Designing a minibinder against SdhE

How does a small helical protein hold on to a surface crowded with positive charge? The target is the FAD assembly factor SdhE from Alphaproteobacteria, and its largely helical site is rich in lysine and arginine. These side chains have charged tips on long hydrocarbon stems, and a binder has to accommodate both.

Target sequence: MTETLENRRKKLRIRAWRRGFKEADLILGRYADQALETMSETDVDDFDRLLDQLDADIYSWVIGSAPTPAAFDTPVMDALKSFRVDRDAAFGDGPKV

Starting binder, 84 residues: SIMDEVWGVYRFVKSQKKRDPAIVKETANTAENAMVLIEEREKNPGEARELSRQILATNDKLLALTERYFRKVVGVVKRAMAMV

In silico complex, binder last:
Amino acid sequence: MTETLENRRKKLRIRAWRRGFKEADLILGRYADQALETMSETDVDDFDRLLDQLDADIYSWVIGSAPTPAAFDTPVMDALKSFRVDRDAAFGDGPKV
Amino acid sequence: SIMDEVWGVYRFVKSQKKRDPAIVKETANTAENAMVLIEEREKNPGEARELSRQILATNDKLLALTERYFRKVVGVVKRAMAMV
């Protein structure tokens, strides 16, 4: 018997929240809380591979301070970039008037 | 914390690029199941008992490669399942 997708999601949620610095926690962990239950198996695979990378590298790709490698240029990465932009716009960097 | 102990085992095992990939994968999977067990034991004790059974059943296959770290996983699981 193979592992269920739901168990994979539980594993990934734990790993998403256990990062080496707070900014990575807040992006990866909060994204996981919001998105994991609706991820396809392909998205879960892509997120799984991403969470094995160094926290500083992941963060730099998400915020755009370094280019995203082709291997991680996936719908999950696109969603993480959008998630980060939406939070910046809502909270600390949106002087609209 | 017991989650920190298992996390350390997971990270170490995943860093092992020169060892048999099947053994690395199985040991890492065992550590991840232990992490789920730790999170679920109060809310979902039936799931925790099943994960405990699976973890303890894999012990013999993993001893030669990761004995110290595997014993840590087993010890954490036993402490997490203790009701005292």

All structures and binding effects here are inferred by computation, not observed.

At the start, the binder's first helix faces target R15, R18 and D52, while its second lies along target N7, K10, K11, I14 and R15. Every mutation is in the binder. Each mutant is made from, and compared with, the working design, meaning the best so far.

Would Y10Q disrupt binding to the target?

Result: Yes, severely, in the prediction. Binder Y10, on the first helix, hydrogen-bonds to target R15 and rests against it, whereas the mutant cannot be placed reliably. Glutamine can still form hydrogen bonds, so the ring's reach and flat surface are probably what is missed.

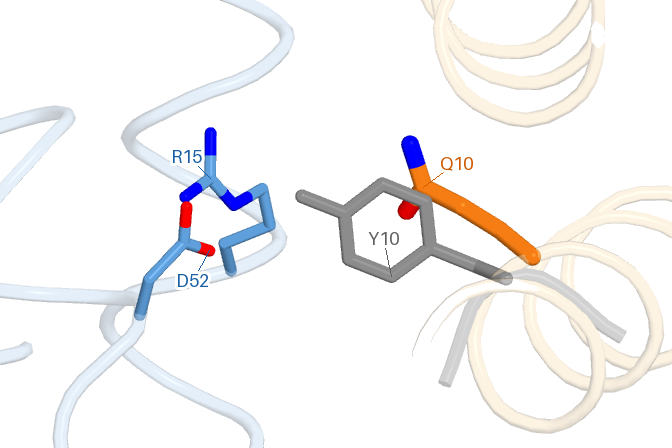
Y10Q overlaid on the earlier pose near target R15 and D52, with the old side chain gray, the new one orange and target residues blue. Throughout, dashed lines are the polar contacts of just the one model drawn; the text counts only contacts that most of the models share.

Is K14R/E32K/E39D worth making?

Result: Probably not; binding is predicted to fall sharply. Binder K14 pairs with target D52, binder E32 lies against target K11 and pairs with R15, and binder E39 covers target I14. The mutant has no dependable bound arrangement. Reversing the charge at position 32 is a plausible cause, though the three effects cannot be separated.

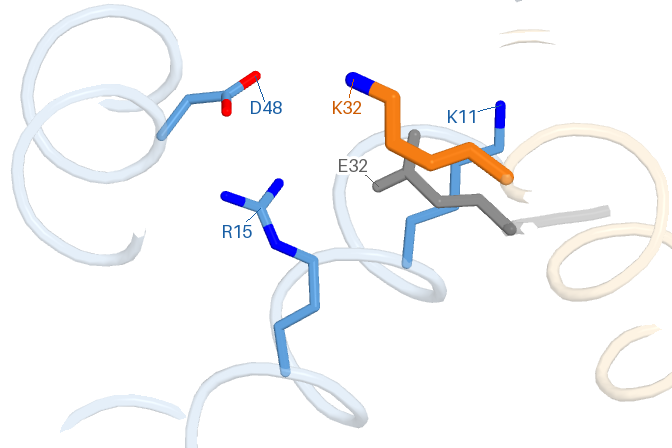
E32K overlaid on the earlier pose, with target K11, R15 and D48.

Would M3L/E40L be expected to raise or lower binding?

Result: Lower it, most likely by a lot. Binder M3 only grazes target R18, but binder E40 lies along target K10 and forms a salt bridge with it. No convincing complex emerges, perhaps because leucine cannot supply that charge.

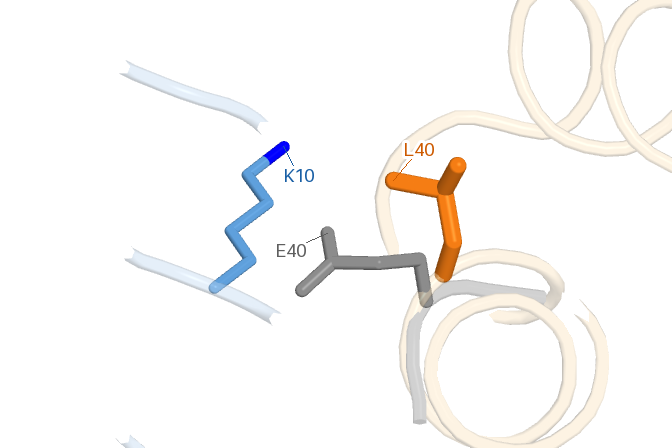
E40L superimposed on the earlier pose beside target K10.

Would D4N/E32D/E39R disrupt binding?

Result: Yes, a large loss is predicted, with no trustworthy placement. The mutations neutralize the partner of target R18, shorten the acid that reaches target R15, and put a positive charge beside target I14. Any of these might suit a basic surface poorly.

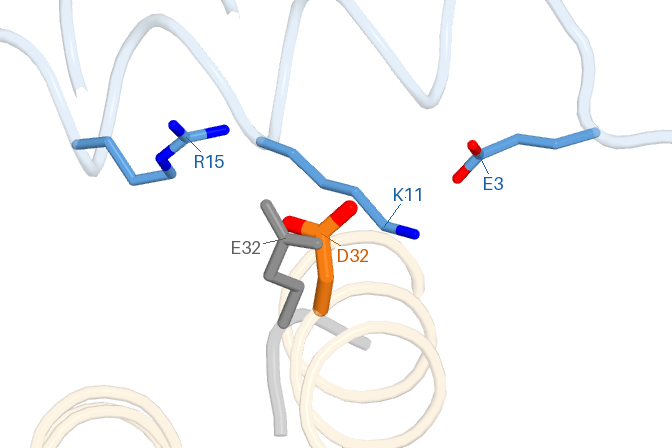
E32D superimposed on the earlier pose, with target E3, K11 and R15.

Is Y10T/V36I/E47M worth a try?

Result: Probably not; predicted binding drops steeply. The ring against target R15 goes, the valine nestled against target K10 and K11 grows, and binder loop residue E47 loses the charge that pairs with target K10. The mutant's position is uncertain, and losing the tyrosine may again contribute.

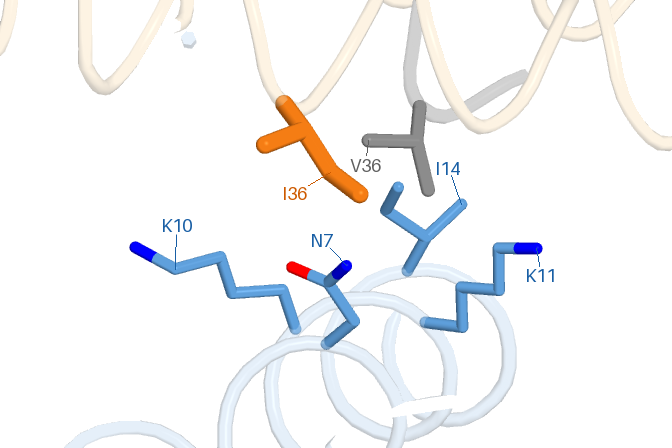
V36I among target N7, K10, K11 and I14.

Relative to the working design, would V76P raise or lower binding?

Result: Raise it, the model suggests, and this mutant becomes the working design. Neither residue at this fourth-helix position keeps contact with the target. Elsewhere, binder E47 loses its salt bridge to target K10, and binder K43 approaches the like-charged target R13. Neither shift explains a gain, though proline may reshape the helix.

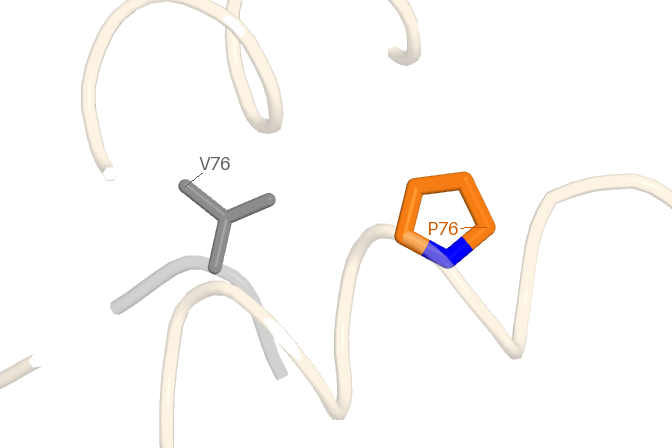
V76P with the old binder overlaid on the new pose and no target residue nearby.

Would E40D/K72Q disrupt binding?

Result: No, it enhances predicted binding, and both mutations are carried forward. Binder D40 keeps the salt bridge to target K10, while loop position 72 stays off the interface. A shorter acid may give up less freedom on pairing, but either mutation could be responsible.

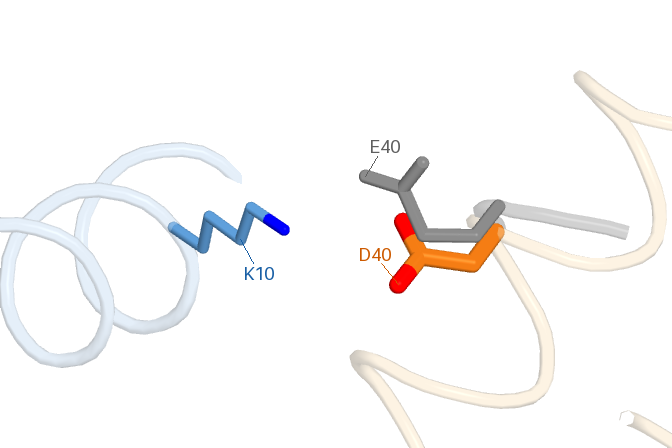
E40D beside target K10.

Is E47K worthwhile?

Result: Probably not; a large fall in binding is predicted. Binder position 47 now has no lasting target contact with either side chain, and binder N29 gains a hydrogen bond to target K11. These contacts do not explain the loss.

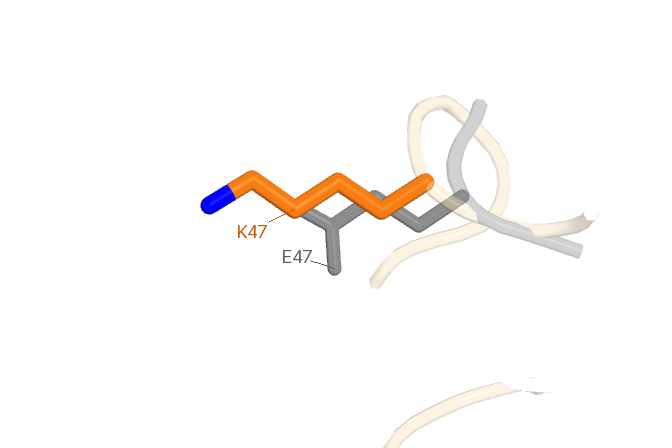
E47K, with no target residue close enough to draw.

Should V13A/E47K/R71P raise or lower binding?

Result: Neither; predicted binding is about the same, and the working design stays. None of these positions engages the target before or after. E47K is tolerated in this company, so its cost seems to depend on the rest of the binder.

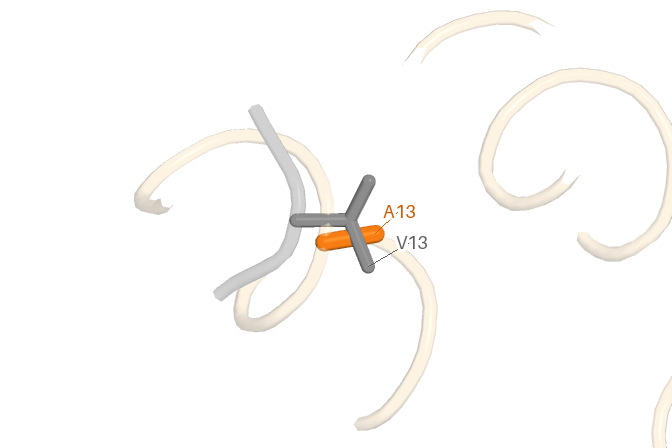
V13A, with no target residue in range.

Would I2E/R11Q disrupt binding?

Result: Yes, modelled binding weakens. Both positions are on the first helix, and neither holds the target in either form. Binder N29 again picks up a hydrogen bond to target K11, which leaves the decline unexplained.

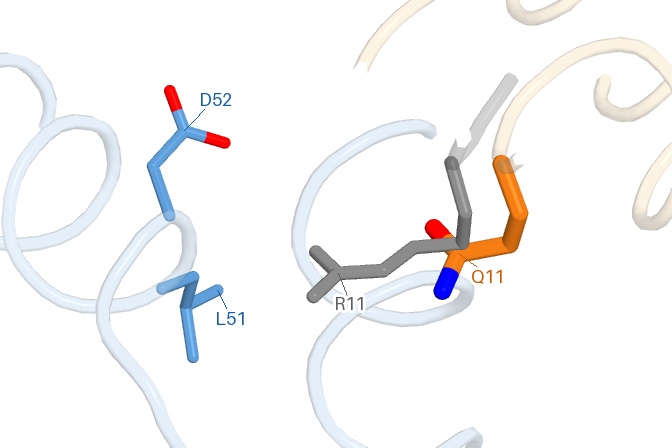
R11Q near target L51 and D52.

Is there anything to gain from D4W/K14Y/N29W?

Result: Probably not; computed binding is far poorer, and no reliable complex forms. Aromatic rings replace the salt-bridge partners of target R18 and D52, along with an asparagine that just brushes target K11. Lost charge pairing and added bulk could both matter.

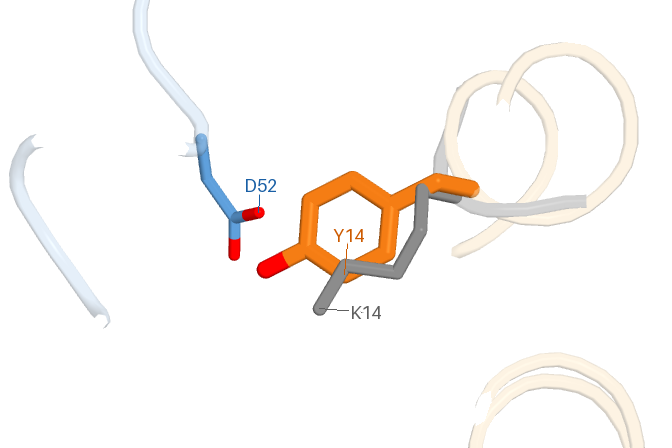
K14Y overlaid on the earlier pose beside target D52.

Would R19Q be expected to raise or lower binding?

Result: Neither; little change is predicted, and the mutation is not kept. This binder loop position has no persistent target partner as arginine or glutamine, so its charge appears dispensable.

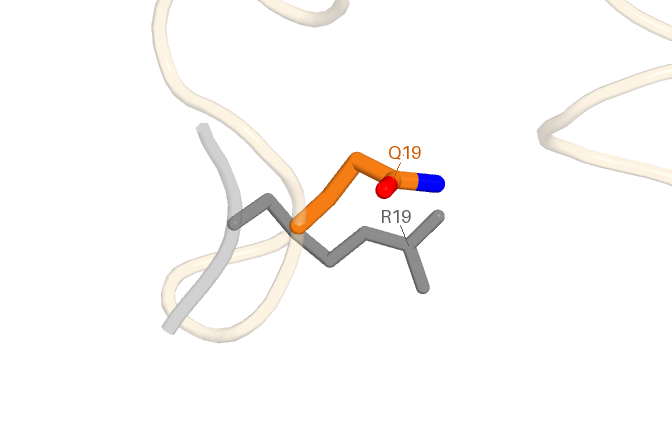
R19Q, with no target residue nearby.

Would R71P alone disrupt binding?

Result: Yes, binding is predicted to weaken. This loop position stays clear of the target either way, so contacts offer no reason. Since R71P and E47K each fare worse alone, V13A may have offset them in the earlier triple mutant.

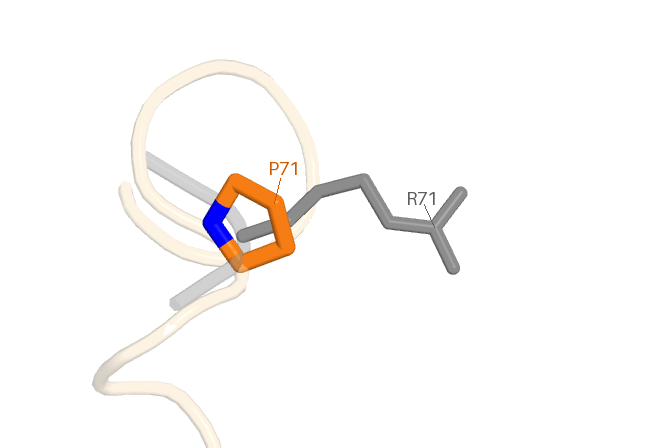
R71P, with no target residue within drawing distance.

Is D4N/E39K worth making?

Result: Probably not; expected binding falls a long way. The binder adopts a different pose, in which position 4 no longer pairs with target R18 and position 39 leaves target I14. Neither new residue finds a stable partner, suggesting that at least one of these acids helps position the binder.

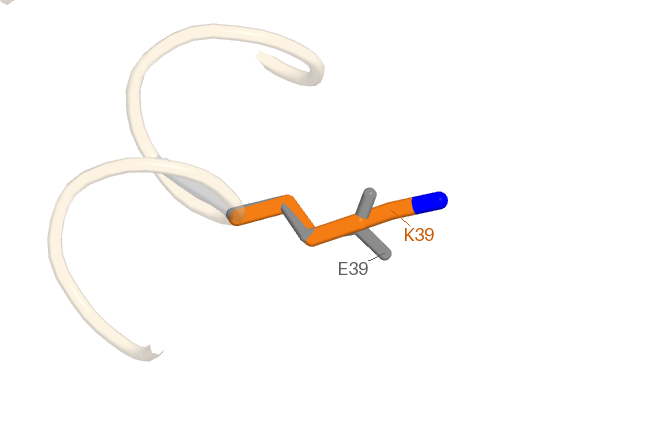
E39K with the old binder overlaid on the new pose and no target residue in range.

Would I2E/V13A/A34V raise or lower binding?

Result: Raise it, according to the prediction, and all three mutations join the working design. None of these positions in the first two helices has a sustained target contact, before or after. An indirect effect on helix packing is possible, but no single mutation can take the credit.

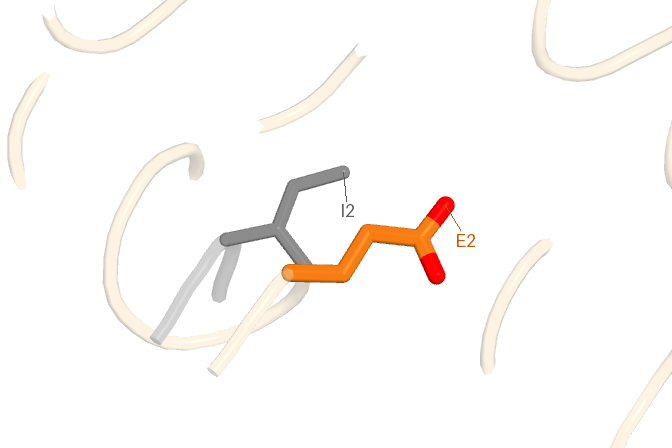
I2E, with no target residue near enough to show.

Would N33G/E39M/D40P disrupt binding?

Result: Yes, the predicted loss is large. In the working design, binder N33 hydrogen-bonds to target K11, binder E39 pairs with target R13 while covering I14, and binder D40 pairs with target K10. The mutant has no credible docking. It removes all these polar groups, and glycine and proline may also unsettle the second helix.

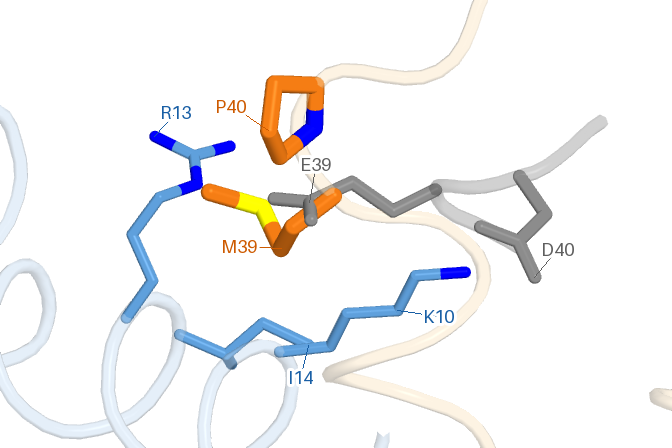
E39M/D40P superimposed on the earlier pose, with target K10, R13 and I14.

The best design overall carries I2E/V13A/A34V/E40D/K72Q/V76P. It is predicted to bind far better than the start, with a confidently modelled interface.

Final sequence: SEMDEVWGVYRFAKSQKKRDPAIVKETANTAENVMVLIEDREKNPGEARELSRQILATNDKLLALTERYFRQVVGPVKRAMAMV

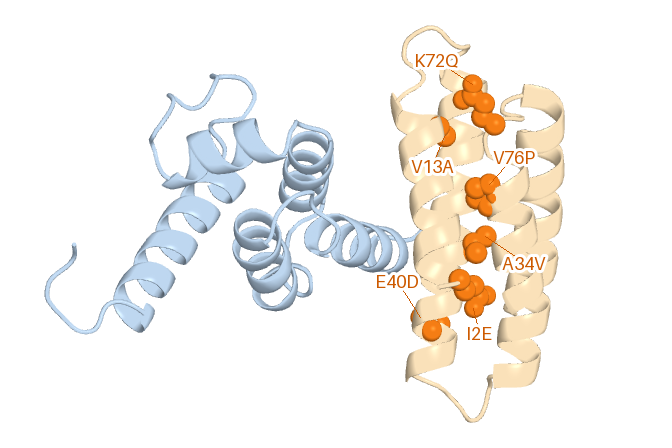
The final complex, with the target pale blue, the binder pale orange and side chains that differ from the start as orange spheres.

The predictions favor a binder that meets the target's charged tips with opposite charges. Binder D4, E32, E39 and D40 supply acids for target R18, R15, R13 and K10, respectively, while binder K14 answers target D52. They also favor covering the hydrocarbon beneath: aromatic binder W7 against target R15 and R18, binder Y10 against target R15, binder M35 on target I14, and compact binder V36 against target K10 and K11. Binder Y10 and N33 add hydrogen bonds to target R15 and K11. Of these interface positions, only Y10 is tested alone.

The predictions disfavor replacing that tyrosine with a smaller polar residue, as well as combinations that strip or reverse the paired charges or put glycine and proline in the second helix. Changes away from the interface can help or harm predicted binding, and are best judged in the sequence that will carry them.